Biochemist: The site on the BRCT domain of mouse ECT2 mixes acidic side chains with methionines and a tryptophan, so a binder faces charged and greasy surfaces side by side. What suits it, starting from this antibody Fv?

Target: FKVPPFQDCILSFLGFSDEEKHSMEEMTEMQGGSYLPVGDERCTHLIVEENTVKDLPFEPSKKLFVVKQEWFWGSIQMDARAGETMYLY

Starting Fv: VH: EVQLVQSGAEVKKPGSSVKVSCKASGGTSTNYFISWVRQAPGQGLEWMGVIFLKFGKTNYAQKFQGRVTITADESTSTAYMELSSLRSEDTAVYYCARKDFGGRYFQYWGQGTLVTVSS VL: NFMLTQPHSVSESPGKTVTISCTRSSGNIGSRPVQWYQQRPGSAPTTVIYENNKRLSGVPDRFSGSIDSSSNSASLTISGLKTEDEADYYCQSRERGRSTLVFGGGTKLTVL

Modelled complex:
């Protein structure tokens, strides 16, 4: 059985338009993950649109992956969770 | 404004396939879903499946799994629905639909494509 | 994998109130938002209610939606019924954690 790209991931999205964010949230569920609002302590990842975000609105915990959107799309494209360290914001 | 324009009506024989197109205009993003919904004469709406235009990721209703293929051409903002092994009960109007920007409800519908399956 | 069951038809006189039910077969009706669509002959559906009880802009306030957890159903209520309300009505929801959508079977509203 193939593991979905976002299994065990809880994503949040910062710096996207409403349309983009809602589409990415629906895609997250399609790919086995879940999503919560920015800043919820249960989130495993914060996905950032780096061209619109200059400062984070909170200090991320040590356990939170703060990544560029290419981590999200790259994982979907390769049909597997991408390594976060190549996409850190 | 977003508009969805579908290909024209088709008459098909049982056992053949049909491919309906749905071209989206009025936007530049490909970060959205297109759903396909059909309606047989005198019958209700039936969701068939969905595609995310970017990378062509799909999800199909169980009833159509194995017979339906939904694809997209991102460069032309066009989605396609192909239904194979056609039977007379596949006679229906086929719609493409896209949600509002908030992802809440289907705001944009194609004009519908009548597919008639007859011998 | 659930169904949304609607009455096949309802009818009522102008000026009266009608309620169209939408019962979910498994899982909680409140777990995902319910939409209501209106369809007139020869036309694609249009939205009247989204997120259980919110009217789309331009929809008269005599249209309302609700959720009832005890009967596991949603309802569309049309008060002050007008002949122009004569149409087919569909409820719609989706499975939790999936992109799969489900339409109700549809209800033909006749205004006599």
């Amino acid at each position: 059985f193939k593991v979905p790209p976002f299994q065990d991931c809880i994503l949040s999205f910062l710096g996207f338009s409403d349309e983009e964010k809602h589409s990415m949230e629906e895609m997250t569920e399609m790919q086995g993950g879940s999503y919560l609002p920015v800043g919820d302590e249960r989130c495993t990842h914060l996905i950032v649109e780096e061209n619109t975000v200059k400062d984070l609105p909170f200090e991320p915990s040590k356990k939170l992956f703060v990544v560029k959107q290419e981590w999200f799309w790259g994982s979907i494209q390769m049909d597997a969770r991408a390594g976060e360290t190549m996409y850190l914001y | 404004e977003v508009q969805l324009v579908q290909s024209g009506a088709e008459v098909k024989k049982p056992g053949s396939s049909v491919k309906v197109s749905c071209k989206a205009s009025g936007g530049t993003s490909t970060n959205y879903f297109i759903s396909w919904v059909r309606q047989a004469p005198g019958q209700g709406l039936e969701w068939m499946g969905v595609i995310f235009l970017k990378f062509g990721k799909t999800n199909y209703a169980q009833k159509f799994q194995g017979r339906v293929t939904i694809t997209a051409d991102e460069s032309t903002s066009t989605a396609y629905m192909e239904l194979s092994s056609l039977r007379s009960e596949d006679t229906a109007v086929y719609y493409c639909a896209r949600k509002d920007f908030g992802g809440r409800y289907f705001q944009y519908w194609g004009q519908g494509t009548l597919v008639t399956v007859s011998s | 994998n659930f169904m949304l069951t609607q009455p096949h038809s309802v009818s009522e006189s102008p000026g009266k109130t009608v309620t169209i039910s939408c019962t979910r077969s498994s899982g909680n009706i409140g777990s995902r938002p319910v939409q209501w669509y209106q369809q007139r002959p020869g036309s694609a559906p249009t939205t009247v209610i989204y997120e259980n009880n919110k009217r789309l802009s331009g929809v008269p306030d005599r249209f309302s939606g609700s959720i009832d957890s005890s009967s596991n159903s949603a309802s569309l209520t049309i008060s002050g019924l007008k002949t122009e309300d004569e149409a087919d009505y569909y409820c719609q929801s989706r499975e939790r954690g999936r992109s799969t959508l489900v339409f109700g079977g549809g209800t033909k509203l006749t205004v006599l």

Structural biologist: Every structure and binding outcome here is computed, and none is measured. H: and L: mark the antibody's heavy and light chains, each numbered sequentially; target residues have no prefix. Each variant is compared with the template, the best design so far.

Biochemist: What happens with H:Lys54→Tyr and H:Thr58→Leu?

Structural biologist: Predicted affinity falls sharply. In the template's CDR-H2, H:Lys54 rests against Trp73 and H:Thr58 grazes Met30. The variant cannot be placed reliably on the target, so its contacts offer no explanation.

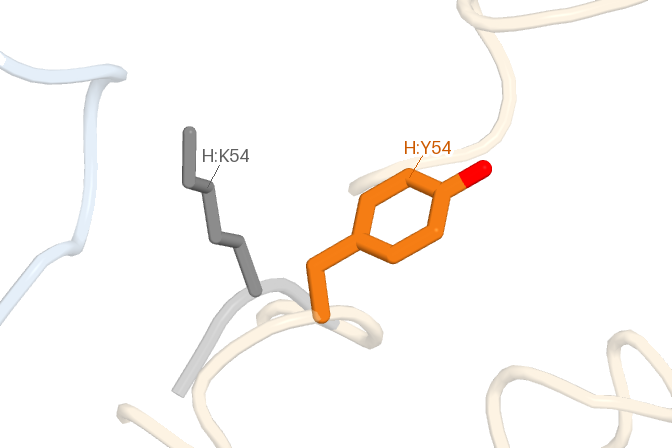
H:Lys54→Tyr, with the old binder overlaid on the new pose, the old side chain gray and the new orange; target residues, otherwise blue, are too distant to draw. In every panel, a dashed line is a polar contact in that particular model; the text counts only contacts that most of the models share.

Biochemist: And H:Phe101→Tyr with L:Arg32→Glu?

Structural biologist: The pair is predicted to be tolerated, and the template stays. Either ring at H:101, in CDR-H3, lies against Glu19. CDR-L1 loses the salt bridge from L:Arg32 to Glu29, while H:Lys57 gains one to Asp79, which may compensate.

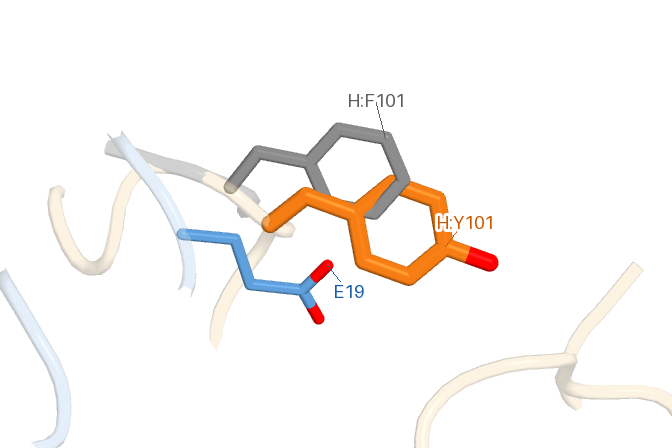
H:Phe101→Tyr beside target Glu19.

Biochemist: What about H:Tyr32→Phe and H:Phe101→Arg?

Structural biologist: Predicted affinity rises slightly, and both substitutions enter the template. H:32, in CDR-H1, remains peripheral. H:Arg101 leans on Glu19 as the phenylalanine does, without forming a salt bridge, and H:Lys57 pairs with Asp79. Extra positive charge may suit this acidic neighborhood, but neither substitution is isolated.

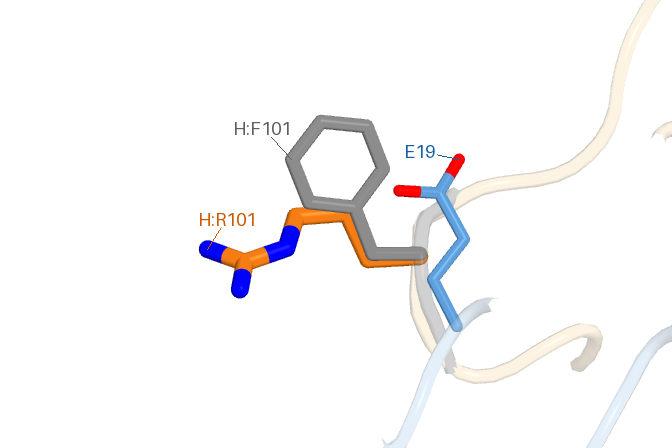
H:Phe101→Arg with target Glu19.

Biochemist: How do H:Phe55→Tyr and L:Gly97→His fare?

Structural biologist: Predicted affinity is essentially unchanged, so neither is kept. Tyrosine preserves the CDR-H2 ring's packing against Trp73 and Gln77, suggesting room for a hydroxyl. In CDR-L3, histidine only brushes Glu29, like the glycine it replaces.

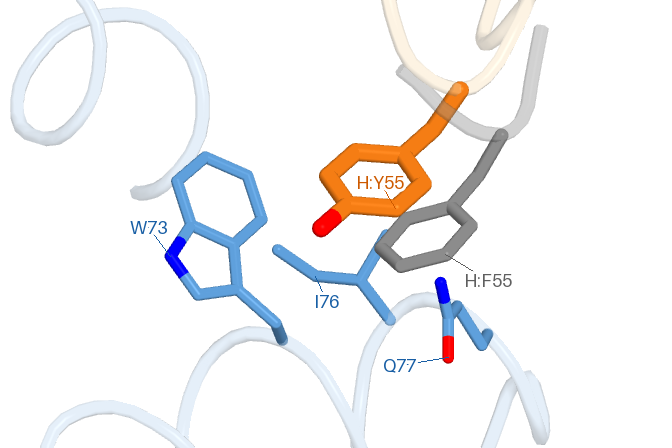
H:Phe55→Tyr with target Trp73, Ile76 and Gln77.

Biochemist: Take H:Lys99→Arg, H:Arg101→Phe and H:Gly103→Ala, all in CDR-H3.

Structural biologist: Together they are predicted to boost binding, and this becomes the template. The pose shifts, and the restored H:Phe101 lies against Ser23 and Trp73 instead of Glu19, plausibly a better home for an aromatic ring. H:Arg99 keeps the salt bridge to Glu26, while H:Ala103 skims His22 and Ser23. Nearby, the H:Gly102 backbone gains a hydrogen bond to Ser23, and H:Arg104 one to His22. The benefit may come from reseating the whole loop.

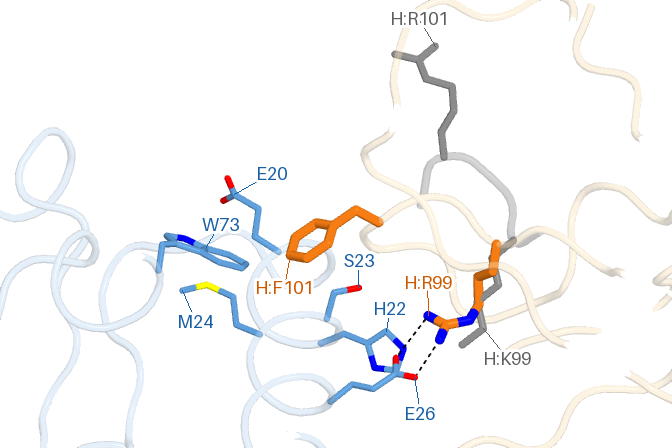
H:Arg101→Phe and H:Lys99→Arg, old binder overlaid on the new pose, with target Glu20, His22, Ser23, Met24, Glu26 and Trp73.

Biochemist: What comes of L:Arg32→Glu with L:Ser99→Ala?

Structural biologist: Predicted affinity is much higher, and both are carried forward. L:32 gives up its salt bridge to Glu29 and its hydrogen bond to Tyr35. L:Ala99 loses serine's side-chain bond to Glu29 but retains the backbone one. Meanwhile, L:Arg94 and L:Arg96 gain hydrogen bonds to Tyr35. Removing a neighboring positive charge may let these CDR-L3 arginines settle there. Yet the earlier variant containing L:Glu32 shows no gain, so the accompanying substitutions or the pose probably matter.

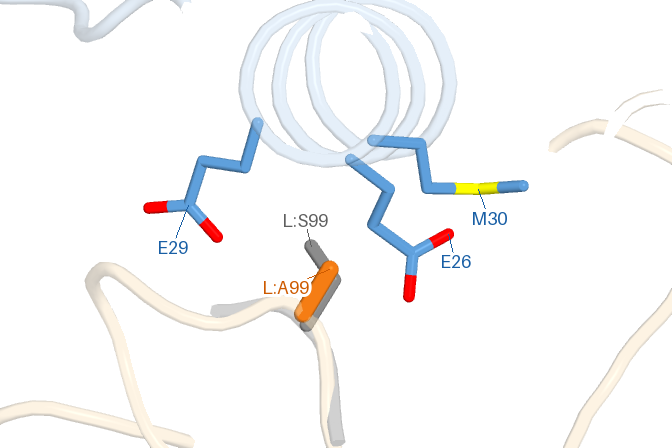
L:Ser99→Ala with target Glu26, Glu29 and Met30.

Biochemist: And H:Gln107→Asn, L:Leu56→Pro and L:Arg94→Leu?

Structural biologist: They are predicted to be severely damaging. H:107 and L:56 have no stable target contact before or after. L:Arg94 lies along Glu26, pairs with Glu29 and hydrogen-bonds to Tyr35, whereas leucine meets Met78 in a different pose. Losing that charged anchor is the likeliest cause, though the other substitutions could act indirectly.

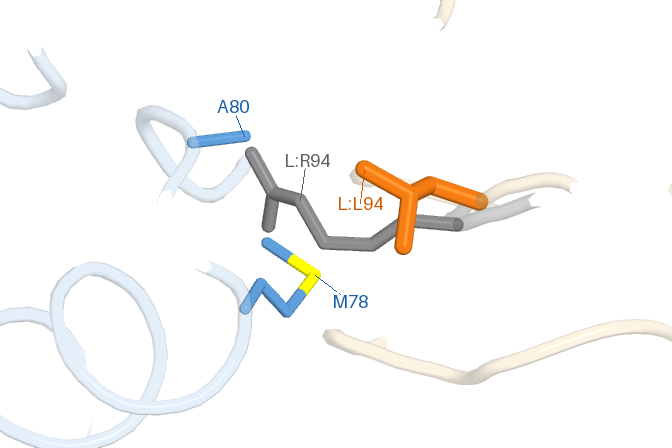
L:Arg94→Leu, old binder overlaid on the new pose, with target Met78 and Ala80.

Biochemist: What do H:Phe101→Leu and L:Ala99→His do?

Structural biologist: Predicted affinity falls steeply. H:Phe101 spans Ser23, Met24 and Trp73, but leucine reaches only Ser23. L:His99 packs against Glu29 and Met30 and bonds to their backbone, while H:Lys57 loses its bond to Ile76. The histidine's contacts apparently cannot offset the losses, or may themselves disturb the fit.

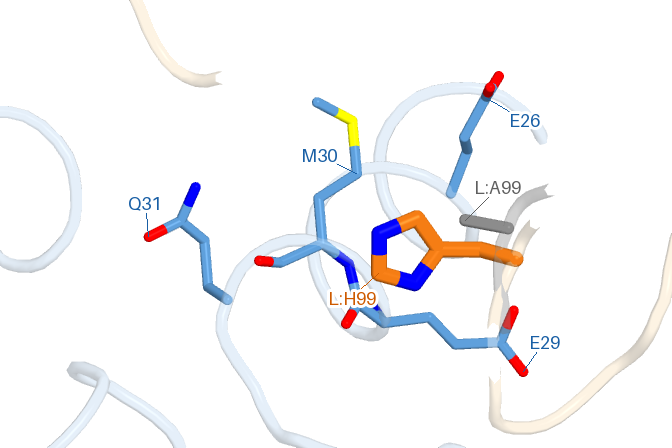
L:Ala99→His with target Glu26, Glu29, Met30 and Gln31.

Biochemist: How about H:Phe55→Gln with L:Gly97→Asn?

Structural biologist: That is predicted to diminish binding greatly. The phenyl ring covers Trp73, Ile76 and Gln77; glutamine retains only Ile76. L:Asn97 keeps the backbone bond to Glu29, but L:Ala99 loses its own. Both reduced aromatic packing and a disturbed CDR-L3 could contribute.

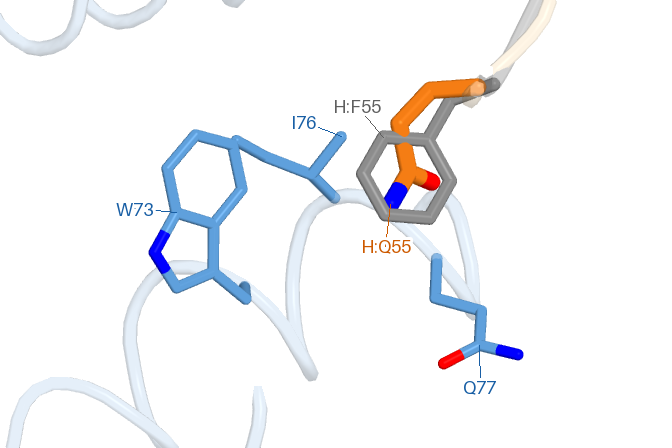
H:Phe55→Gln with target Trp73, Ile76 and Gln77.

Biochemist: Consider H:Phe52→Val and L:Gly97→His.

Structural biologist: Predicted affinity is far lower. Valine, in CDR-H2, still touches Met27 and adds Met30, but H:Phe33 and H:Lys57 both lose Met27. L:His97 keeps the backbone bond to Glu29 and is tolerated in an earlier template. That points tentatively to the smaller H:52 loosening the packing around Met27.

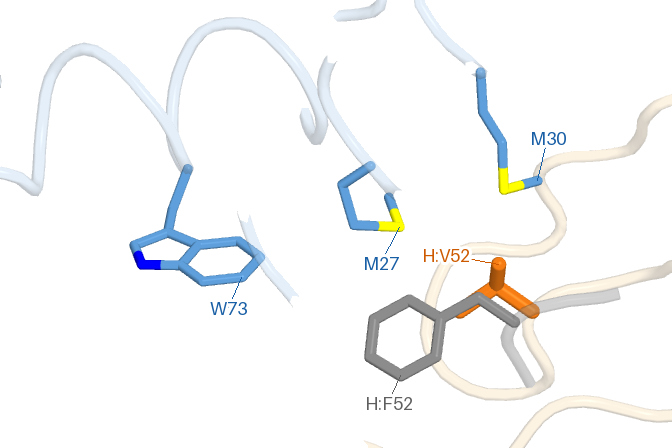
H:Phe52→Val with target Met27, Met30 and Trp73.

Biochemist: What follows from H:Lys57→Ile and L:Arg96→Lys?

Structural biologist: Predicted affinity falls. Isoleucine preserves the packing against Met27, Gln31 and Ile76, but lacks the ammonium group that bonds to the Ile76 backbone and pairs with Asp79. L:Lys96 still rests on Tyr35, without arginine's hydrogen bonds. Packing alone seems insufficient at one or both positions.

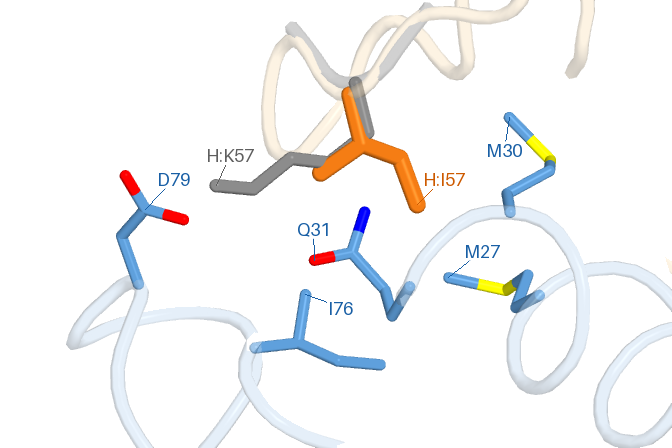
H:Lys57→Ile with target Met27, Met30, Gln31, Ile76 and Asp79.

Biochemist: And H:Phe52→Leu with H:Ala103→Pro?

Structural biologist: The combination is predicted to be damaging. Leucine maintains contact with Met27, and proline grazes Glu19 rather than His22 and Ser23. H:Lys57 loses its bond to the Ile76 backbone, which may matter, but the contacts do not reveal which substitution is responsible.

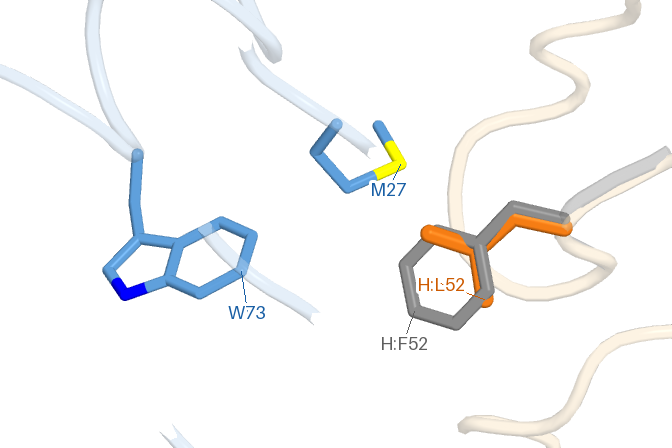
H:Phe52→Leu with target Met27 and Trp73.

Biochemist: What about H:Phe55→Trp, H:Lys57→Tyr and L:Arg94→Tyr?

Structural biologist: Predicted affinity falls a long way. The antibody adopts another pose, with H:Trp55 toward Glu19, Glu20 and Ser23, H:Tyr57 against Glu70 and Trp73, and L:Tyr94 beside Gln77 and Met78. The original side chains' salt bridges to Asp79 and Glu29 are gone, suggesting that those charges help orient the binder.

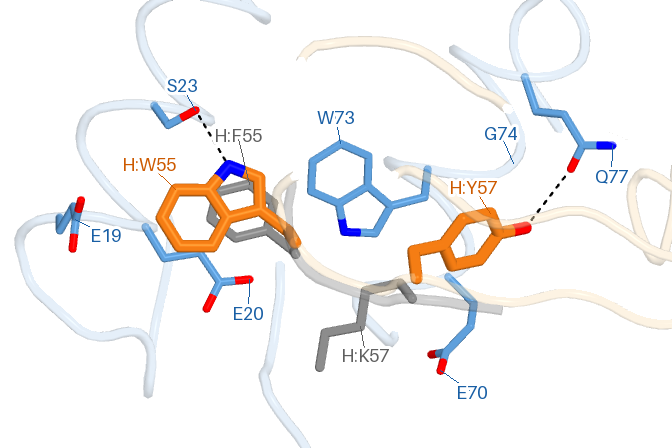
H:Lys57→Tyr and H:Phe55→Trp, old binder overlaid on the new pose, with target Glu19, Glu20, Ser23, Glu70, Trp73, Gly74 and Gln77.

Biochemist: How do H:Thr30→Ile and H:Thr58→Pro compare with the template?

Structural biologist: Predicted affinity is lower. H:30 makes no lasting contact either way, and H:58 still just brushes Met30. However, neighboring H:Lys57 loses its Met27 packing and its bond to Ile76, perhaps because proline constrains the adjacent backbone.

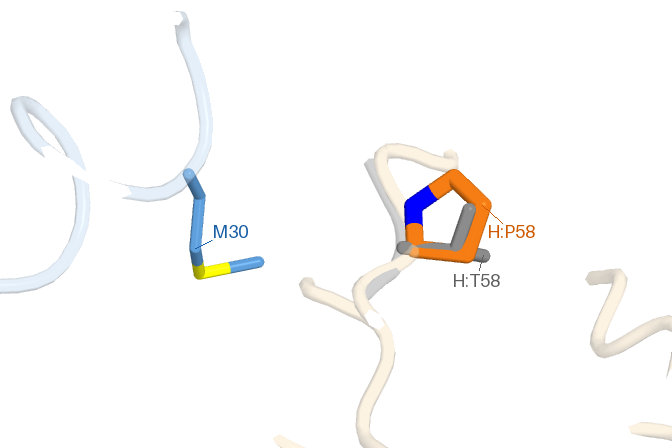
H:Thr58→Pro with target Met30.

Biochemist: And L:Arg94→Tyr together with L:Arg96→Phe?

Structural biologist: These are predicted to diminish binding severely. L:Tyr94 has no persistent contact in place of arginine's hold on Glu26, Glu29 and Tyr35. L:Phe96 merely skims Glu29 and Tyr35, losing the hydrogen bonds to the latter. Neutral rings appear to be poor replacements for charged donors here.

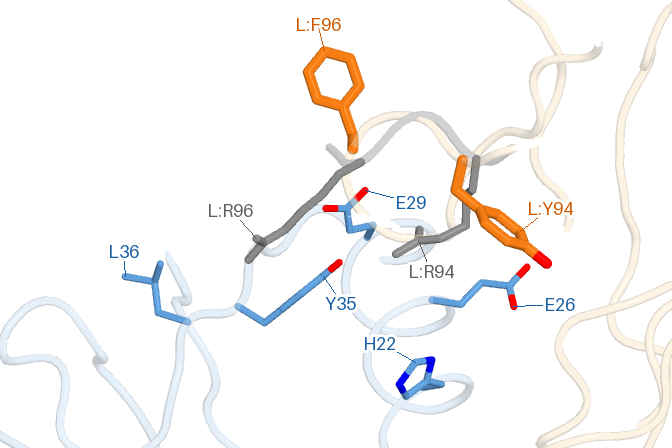
L:Arg96→Phe and L:Arg94→Tyr with target His22, Glu26, Glu29, Tyr35 and Leu36.

Biochemist: What happens with H:Phe101→Thr and L:Arg94→Ile?

Structural biologist: Predicted affinity is much lower. In a changed pose, threonine leaves the Ser23, Met24 and Trp73 patch and scarcely reaches Met27 and Gln31. Isoleucine sits against Met78, with no bridge to Glu29. An aromatic contact and a charge pair vanish together, so their shares cannot be separated.

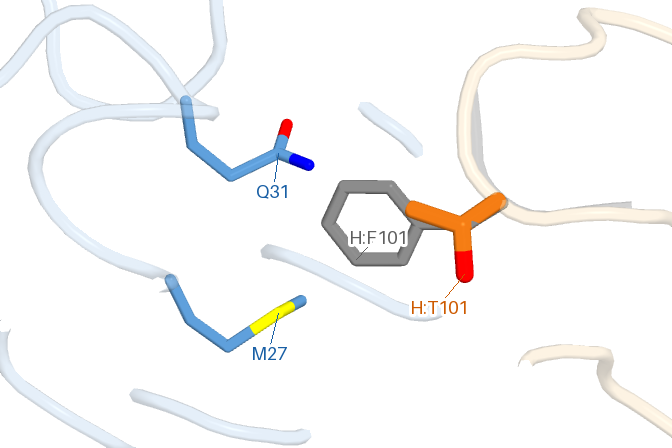
H:Phe101→Thr, old binder overlaid on the new pose, with target Met27 and Gln31.

Biochemist: How about H:Gly102→Lys and L:Arg94→Lys?

Structural biologist: Predicted affinity holds about level, and the template stays. H:Lys102 trades glycine's backbone bond to Ser23 for a salt bridge to Glu20. L:Lys94 keeps the Glu29 bridge but loses Glu26 and Tyr35. Set against the uncharged replacements, this suggests that positive charge matters most at L:94, although the Glu20 bridge could mask a cost.

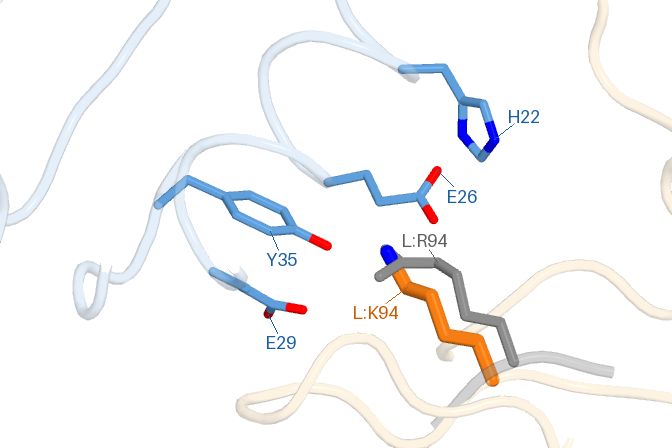
L:Arg94→Lys with target His22, Glu26, Glu29 and Tyr35.

Biochemist: Which design comes out best overall?

Structural biologist: The one carrying H:Tyr32→Phe, H:Lys99→Arg, H:Gly103→Ala, L:Arg32→Glu and L:Ser99→Ala, with H:101 back at phenylalanine. Its predicted affinity is far higher than the starting design's, and its interface is modelled with confidence.

Its sequence: VH: EVQLVQSGAEVKKPGSSVKVSCKASGGTSTNFFISWVRQAPGQGLEWMGVIFLKFGKTNYAQKFQGRVTITADESTSTAYMELSSLRSEDTAVYYCARRDFGARYFQYWGQGTLVTVSS VL: NFMLTQPHSVSESPGKTVTISCTRSSGNIGSEPVQWYQQRPGSAPTTVIYENNKRLSGVPDRFSGSIDSSSNSASLTISGLKTEDEADYYCQSRERGRATLVFGGGTKLTVL

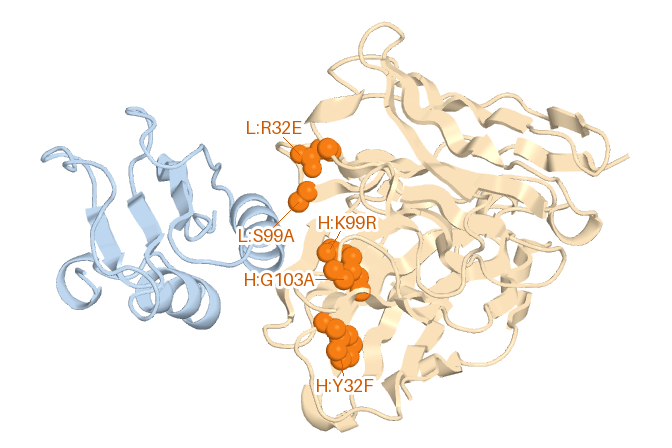
The whole final complex, with the target pale blue, the binder pale orange and side chains that differ from the start as orange spheres.

Biochemist: So what does this target want from a binder?

Structural biologist: The predictions favor aromatic packing on the helices, flanked by positive charges. H:Phe33 and H:Phe52 cover Met27, H:Phe101 spans Ser23, Met24 and Trp73, and H:Phe55 covers Trp73, Ile76 and Gln77, with tyrosine tolerated there in an earlier template.

Around them, H:Lys57 engages Asp79 and the Ile76 backbone, H:Arg99 pairs with Glu26, and arginine or perhaps lysine at L:94 pairs with Glu29. L:Arg96 hydrogen-bonds to Tyr35, an arrangement that appears with L:Glu32 and L:Ala99 together, so more positive charge is not always favored.

The predictions argue against uncharged residues at L:94 or H:57, smaller nonaromatic residues at H:52, H:55 or H:101, and changes that dislodge H:Lys57. Since every variant combines substitutions, each of these preferences is an inference, best supported where it recurs, as at L:94.